Researcher: The target is probable RNA-binding protein 19: GSSGSSGTTCHTVKLRGAPFNVTEKNVMEFLAPLKPVAIRIVRNAHGNKTGYIFVDFSNEEEVKQALKCNREYMGGRYIEVFREKSGPSSG

The starting antibody Fv, numbered sequentially along each chain: VH: EVQLQQSGAEIVRSGASVKLSCAASGFSVTSAFMHWVKQRPEQGLEWIGWIDPSNDVEAYAPKFQGKATMTADTSSNTAYLQLSRLTSEDTAVYFCNGDFYTPDGEEINYWGQGTTLTVSS VL: DVLMTQTPLSLPVSLGDQASISCRSSQSIGKSNGIPRLEWYLQKPGQSPKLLIYKVSSRASGVPDRFSGSGSGTDFTLKISRVEAEDLGVYYCFQQGKLPYTFGGGTKLEIK

Computed backbone of the complex, before any changes:
Amino acid sequence: GSSGSSGTTCHTVKLRGAPFNVTEKNVMEFLAPLKPVAIRIVRNAHGNKTGYIFVDFSNEEEVKQALKCNREYMGGRYIEVFREKSGPSSG
Amino acid sequence: EVQLQQSGAEIVRSGASVKLSCAASGFSVTSAFMHWVKQRPEQGLEWIGWIDPSNDVEAYAPKFQGKATMTADTSSNTAYLQLSRLTSEDTAVYFCNGDFYTPDGEEINYWGQGTTLTVSS
Amino acid sequence: DVLMTQTPLSLPVSLGDQASISCRSSQSIGKSNGIPRLEWYLQKPGQSPKLLIYKVSSRASGVPDRFSGSGSGTDFTLKISRVEAEDLGVYYCFQQGKLPYTFGGGTKLEIK
Repeated sequence: GSSGSSGTTCHTVKLRGAPFNVTEKNVMEFLAPLKPVAIRIVRNAHGNKTGYIFVDFSNEEEVKQALKCNREYMGGRYIEVFREKSGPSSG
Repeated sequence: EVQLQQSGAEIVRSGASVKLSCAASGFSVTSAFMHWVKQRPEQGLEWIGWIDPSNDVEAYAPKFQGKATMTADTSSNTAYLQLSRLTSEDTAVYFCNGDFYTPDGEEINYWGQGTTLTVSS
Repeated sequence: DVLMTQTPLSLPVSLGDQASISCRSSQSIGKSNGIPRLEWYLQKPGQSPKLLIYKVSSRASGVPDRFSGSGSGTDFTLKISRVEAEDLGVYYCFQQGKLPYTFGGGTKLEIK
């Protein structure tokens, strides 16, 4: 079992501005050499990519390195990277 | 014109704390990563850490955890470095540095003039 | 921590010479769009450092084309094709691809 009694710590960043043809490979290259646990490319109700991506990491150090990518470019697209305080939730 | 204007030289007693400032003009600190760098007399450069005021997050080199505290005040467009429990090892010039990338992918990189800190026994 | 080793530590030159400075990282460093986050700075006596090269080979605004950077993996090089008096000072490489970020030890470019 877990040794900690604190609540779940979110190690997730949100990317905004991703190109409509974005792939998980593009995200991994943008964040290389970080190793995401999960990459979740957001789609709207019509199945179209929205430009938002959530990326989960296993620790805080990786989150901080990912945050240094804030305001950099993926291809020709300006990407913002934010700390996601609680991660995506089913609300 | 872009400038980072650092606070004036400080002479402080061993054991005390000091807070250094770095006031930005010509850009918002929320557009940049604000770094702090230490240079001891006739020595090289040491990275202390960065703060991203837009995200209210920071990272420190392990050597400076517990020694240095970085903050930023977006209303005054100023970054701060606080150093605690000063010793002679803290005698150095401290630089602030702001970096960000343009839409063309160019790195914009500005340095303050440095603040000299002298720790007296 | 990523150790950045610069060679040589001191580089005496005559004006007009070509100069070459090496920076080696102890491990791979993180990238921005496939390019290592490796920078070069010049610090002239009594001054703040000034960015010369970012992302291995891109010249910062206002930096003369006699400065060029190259490298890949863990090996990086700064070259100055024709050294001028204004180029004298201490050169530092810097990586900001893996926390904690680290400078090289410096290379002093000076007149022989």

None of these binders has been made or tested; structures and binding effects alike are predictions.

What does heavy N to D at position 55, in CDR-H2, do?

Modeller: N55 hydrogen-bonds to the backbone of target V81 and rests against F82. The mutation brings a large predicted loss, with no reliable pose. Aspartate lacks the amide's hydrogen-bond donor, which a backbone carbonyl here probably needs.

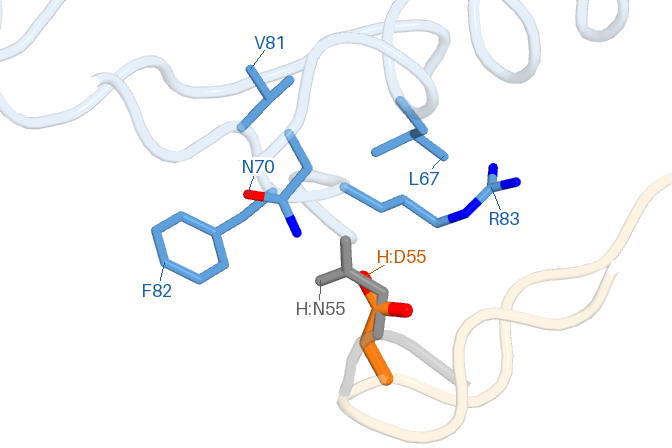
Heavy N to D at position 55 is overlaid on the earlier pose near target V81 and F82, with the old side chain gray, the new orange and the target blue. Dashes in these pictures mark polar contacts in a single prediction; the text counts only contacts that most of the models share.

Researcher: What about heavy F to E at position 33, N to Q at 55 and D to E at 56?

Modeller: F33, in CDR-H1, lies against target L67, K68 and N70; N55 holds V81 and F82; D56 has no stable partner. Predicted affinity is lower and the pose uncertain. Burying a charge beside L67 may hurt, but the mutations aren't separated.

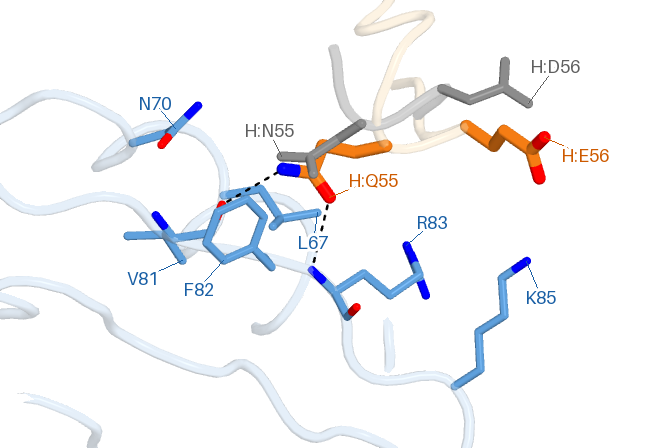
Heavy N to Q at position 55 and D to E at 56 appear near target V81, F82 and K85.

Researcher: And heavy A to V at position 32?

Modeller: This CDR-H1 alanine only grazes target R71. The candidate is less likely to bind, by the model. Without a dependable pose, the contacts offer no explanation.

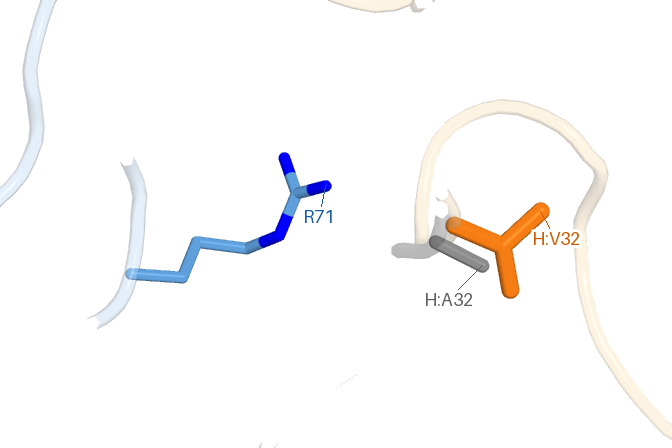
Heavy A to V at position 32 is shown with target R71.

Researcher: Suppose we combine heavy F to L at position 33, heavy A to N at 59 and light R to D at 37.

Modeller: Heavy F33 covers target L67, K68 and N70, and heavy A59 brushes K64. Light R37, in CDR-L1, salt-bridges target E72 but sits near the likewise positive K68. Predicted affinity is much lower, with no settled pose. Aspartate could repel E72, while leucine offers less surface than the ring.

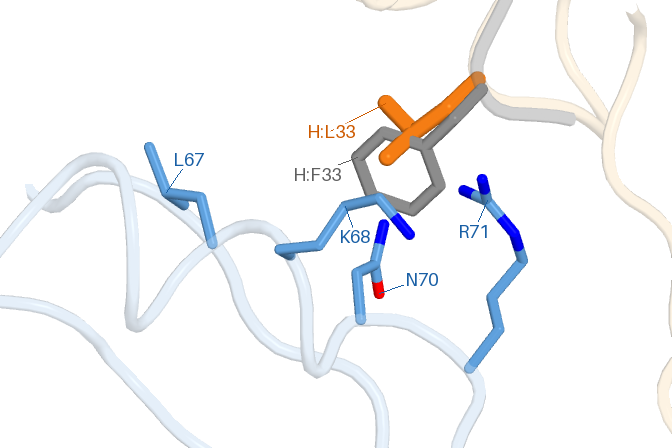
Heavy F to L at position 33 is overlaid on the earlier pose beside target L67, K68 and N70.

Researcher: How does heavy Y to Q at position 101 fare?

Modeller: This CDR-H3 tyrosine leans on target E72. The result is a predicted loss, and the placement is unreliable. The ring's contact may matter in this particular design.

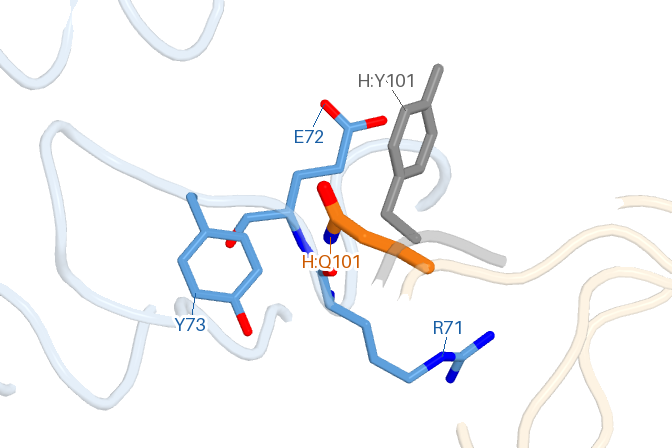
Heavy Y to Q at position 101 is overlaid on the earlier pose near target E72.

Researcher: Take heavy F to Y at position 33, heavy V to I at 57 and light Y to I at 101.

Modeller: Heavy F33 and V57 both meet target L67, with V57 also reaching R83. Light Y101, in CDR-L3, hydrogen-bonds to target Q65 and lies along K68. By the model, this candidate is far less likely to bind and has no clear pose. Isoleucine cannot make tyrosine's hydrogen bond, though crowding around L67 is also plausible.

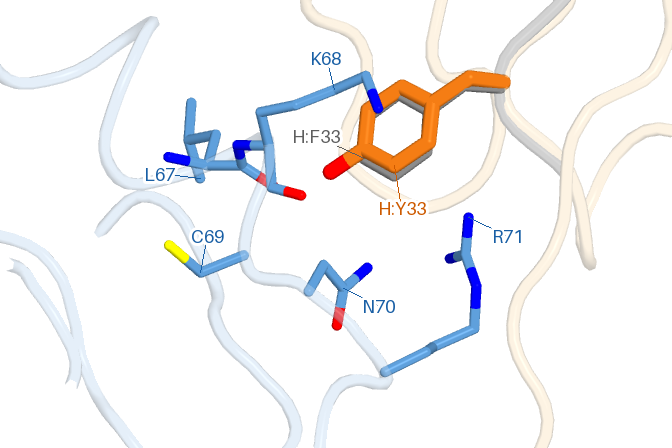
Heavy F to Y at position 33 is overlaid on the earlier pose by target L67, K68 and N70.

Researcher: What happens with heavy D to M at position 52?

Modeller: D52, in CDR-H2, hydrogen-bonds to target N70 and salt-bridges R71. Predicted affinity is higher, making this the running best. Methionine nestles against L67 and N70. Heavy N55 now bonds to target R83's backbone and heavy D56 pairs with K85, although heavy S31 loses its bond to R71. Covering the hydrophobic L67 apparently outweighs the polar contacts surrendered.

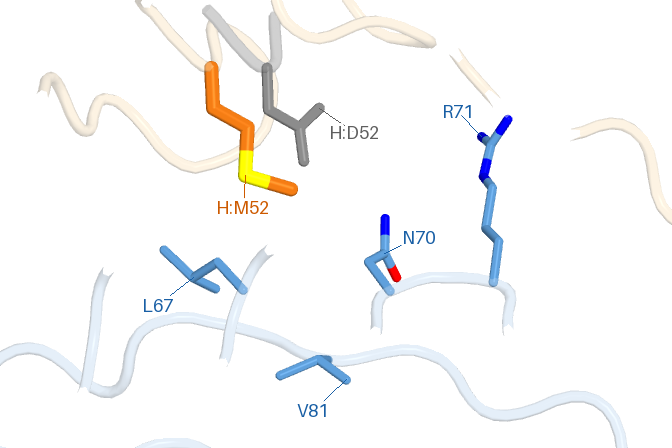
Heavy D to M at position 52 appears among target L67, N70 and R71.

Researcher: On that design, what about heavy S to V at position 31 and V to E at 57?

Modeller: S31 now just skims target R71, while V57 sits against K64, L67 and R83. Together they give a predicted loss. V31 still only skims R71. E57 salt-bridges R83 but approaches the negative target E60, and heavy N55 and D56 lose their links to R83 and K85. Those costs may exceed the bridge's value.

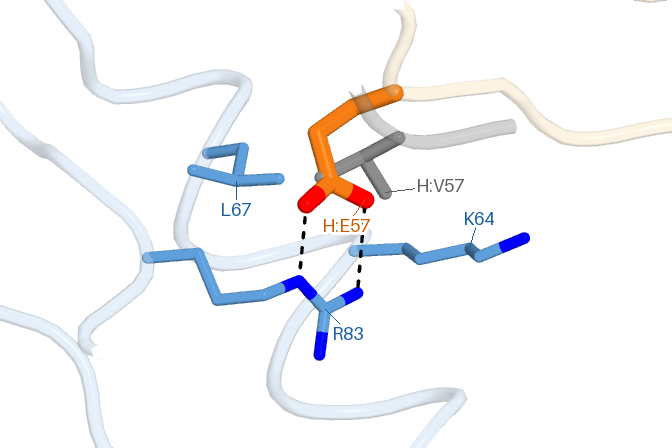
Heavy V to E at position 57 is shown with target K64, L67 and R83.

Researcher: And heavy F to T at position 33 with P to N at 103?

Modeller: F33 rests on target L67 and K68, and the backbone of P103, in CDR-H3, bonds to Y73. Predicted affinity falls sharply, leaving no trustworthy pose. Reduced hydrophobic coverage or a floppier loop could be responsible.

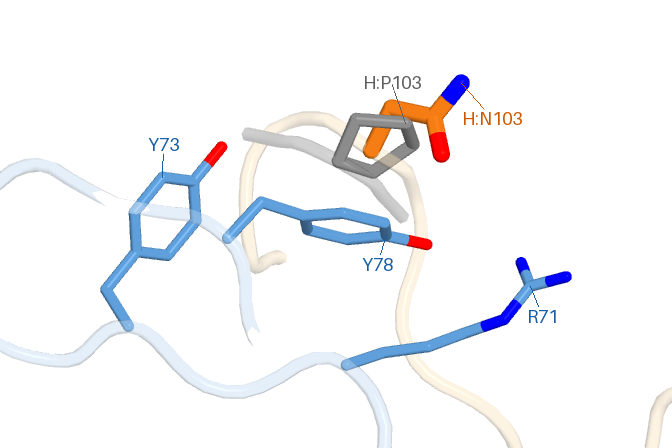
Heavy P to N at position 103 appears near target Y73 and Y78.

Researcher: Consider heavy Y to F at position 101, light G to E at 30 and light Y to D at 101.

Modeller: Heavy Y101 now only brushes target R71, E72 and Y78. Light G30, in CDR-L1, grazes P33, and light Y101 holds Q65 and K68. Predicted affinity is lower. Heavy F101 makes a backbone bond to R71, and light E30 finds no lasting partner. Light D101 salt-bridges K68, but heavy D99's bridge to that lysine disappears, as does light S32's bond to E72. The new bridge seems merely to replace an existing one.

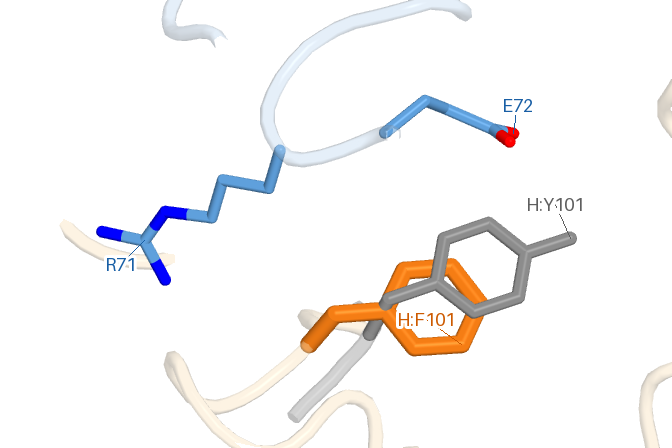
Heavy Y to F at position 101 is shown beside target R71 and E72.

Researcher: What does light G to S at position 30 do alone?

Modeller: The glycine has only slight contact with target P33. The model makes binding much less likely and cannot settle on a pose. Contacts don't explain this; the loop may need a backbone shape that favors glycine.

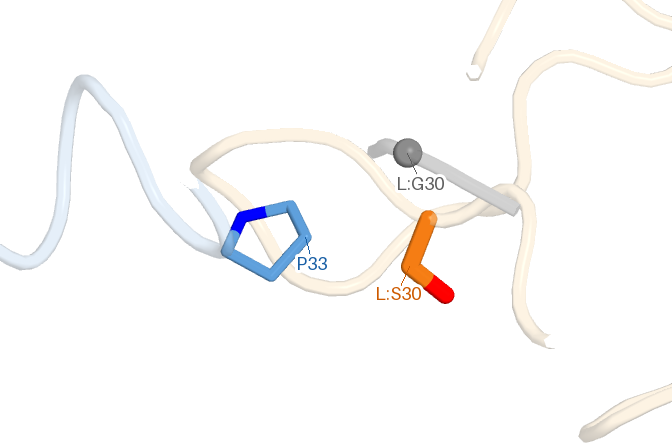
Light G to S at position 30 is overlaid on the earlier pose near target P33.

Researcher: How about light G to Y at position 97 and K to Q at 98?

Modeller: Both CDR-L3 residues lightly touch target Q65. There is a large predicted loss, with uncertain placement. A bulky ring might distort the loop and displace neighboring light Q96, which bonds to target K68, but neither mutation is isolated.

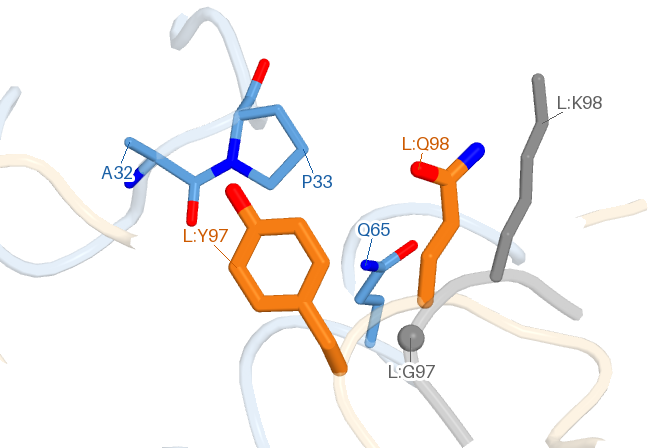
Light G to Y at position 97 and K to Q at 98 appear near target Q65.

Researcher: And heavy N to Q at position 55 with Y to L at 101?

Modeller: N55 contacts target F82 and R83, bonding to the latter's backbone; Y101 skims R71, E72 and Y78. This pair is more likely to bind, by the model, and becomes the running best. Q55 bonds to the backbones of both V81 and R83, and L101 settles against R71 and E72, though heavy D56 loses its bridge to K85. The longer amide and closer fit may both contribute.

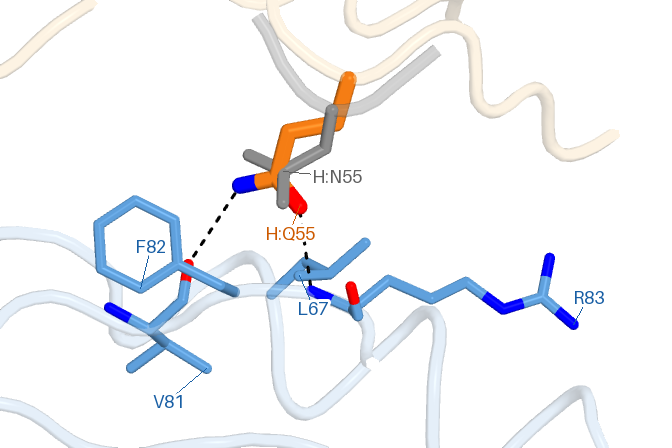
Heavy N to Q at position 55 is shown with target V81, F82 and R83.

Researcher: From there, what about heavy D to E at position 56?

Modeller: D56 has no consistent target contact. Predicted affinity is essentially unchanged, so the running best stays. Glutamate just reaches target K85, probably too loosely to matter.

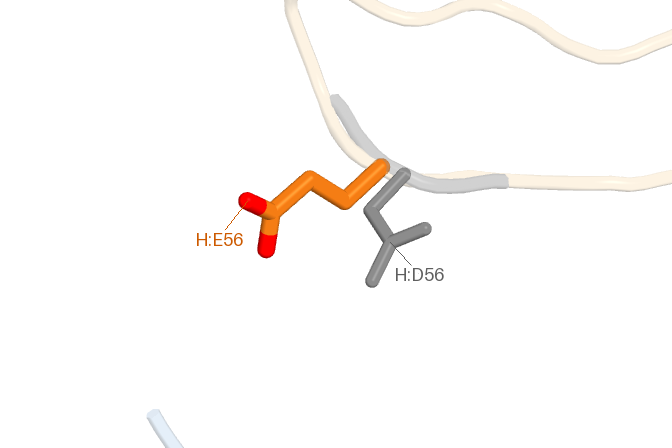
Heavy D to E at position 56 appears with no target residue close enough to draw.

Researcher: Suppose light G to Y at position 30 accompanies L to I at 99.

Modeller: G30 grazes target P33, and L99, in CDR-L3, presses against E61. Predicted affinity is far lower. Y30 gains no real contact, and I99 only brushes E61, K64 and Q65. Isoleucine's earlier branching may fit this helix poorly, and losing the glycine was costly on its own.

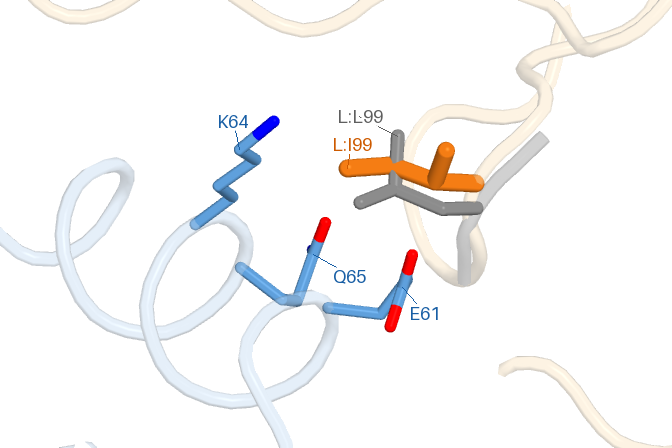
Light L to I at position 99 is shown by target E61, K64 and Q65.

Researcher: What about light S to R at position 32 and L to H at 99?

Modeller: S32, in CDR-L1, hydrogen-bonds to target E72, and L99 meets E61. The predicted loss is large. R32 lies against C69 and E72 without a salt bridge, and H99 drifts from the target. Light R37 loses its hold on K68 and light Q96 its backbone bond to Q65, suggesting a disrupted light-chain fit.

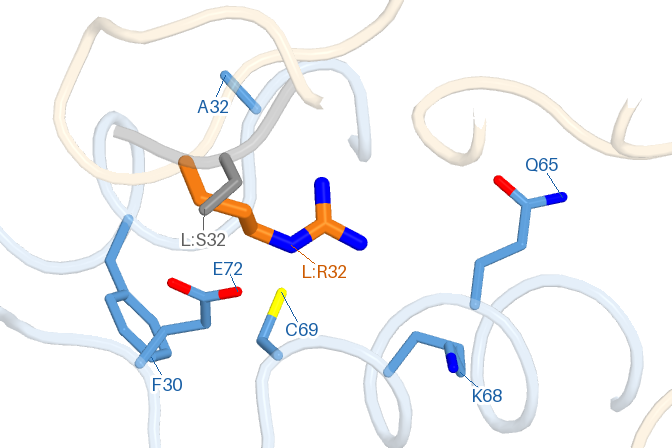
Light S to R at position 32 appears near target C69 and E72.

Researcher: And heavy H to N at position 35, L to Q at 101 and G to Q at 105?

Modeller: H35, in CDR-H1, grazes target K68; L101 rests on R71 and E72; G105, in CDR-H3, has no stable partner. The combination gives a predicted gain and is carried forward. N35 makes no steady contact and Q101 only light ones, but Q105 lies against target Y73. Heavy P103 adds contact with Y78, and light Y101 regains K68. Covering the target's tyrosines may drive the gain. Q101 alone was a predicted loss in the starting design, so its effect may depend on context.

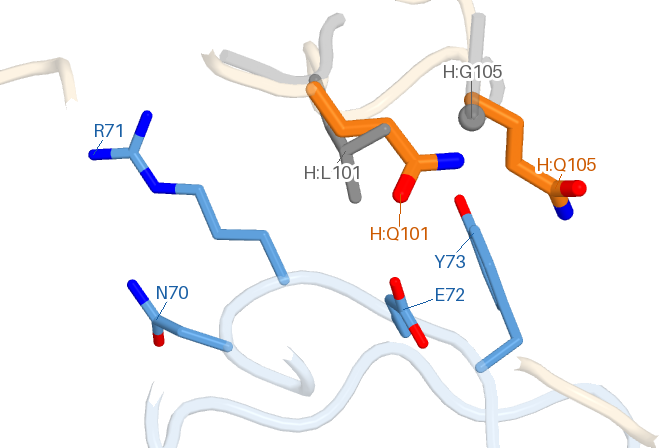
Heavy L to Q at position 101 and G to Q at 105 are shown near target R71, E72 and Y73.

Researcher: Which design is best overall?

Modeller: That one, with heavy N35, M52, Q55, Q101 and Q105. Its predicted affinity is much higher than the start's, and its modelled interface is moderately confident.

Its sequence: VH: EVQLQQSGAEIVRSGASVKLSCAASGFSVTSAFMNWVKQRPEQGLEWIGWIMPSQDVEAYAPKFQGKATMTADTSSNTAYLQLSRLTSEDTAVYFCNGDFQTPDQEEINYWGQGTTLTVSS VL: DVLMTQTPLSLPVSLGDQASISCRSSQSIGKSNGIPRLEWYLQKPGQSPKLLIYKVSSRASGVPDRFSGSGSGTDFTLKISRVEAEDLGVYYCFQQGKLPYTFGGGTKLEIK

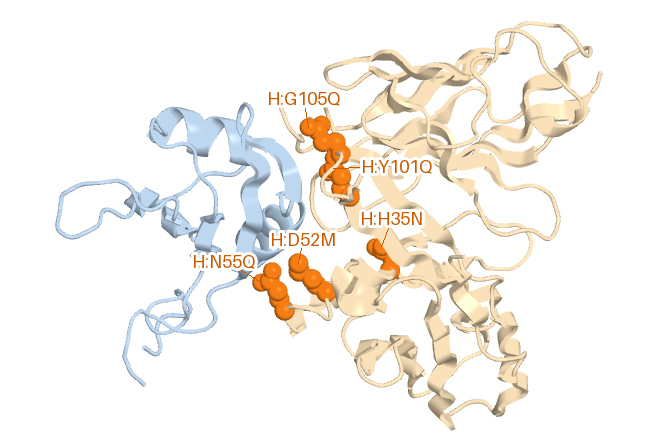
The final complex shows the target in pale blue, the binder in pale orange and the mutated side chains as orange spheres.

Researcher: What does this target want from a binder?

Modeller: The predictions favor hydrophobic side chains around target L67, supplied by heavy F33, M52 and V57. Target K68 suits an acid and an amide, heavy D99 and light Q96, while E72 pairs with light S32 and R37. The backbone at target V81 and R83 favors a neutral amide at heavy 55. Heavy P103 and Q105 cover target Y78 and Y73, and light L99 and Y101 fit the helix from E61 to K68.

The predictions disfavor aspartate at heavy 55, valine at heavy 32 and replacing light G30. Candidates altering heavy F33 or light G97, L99 or Y101 also lose predicted affinity, though always alongside other mutations. New salt bridges are not favored when they come at the expense of existing contacts.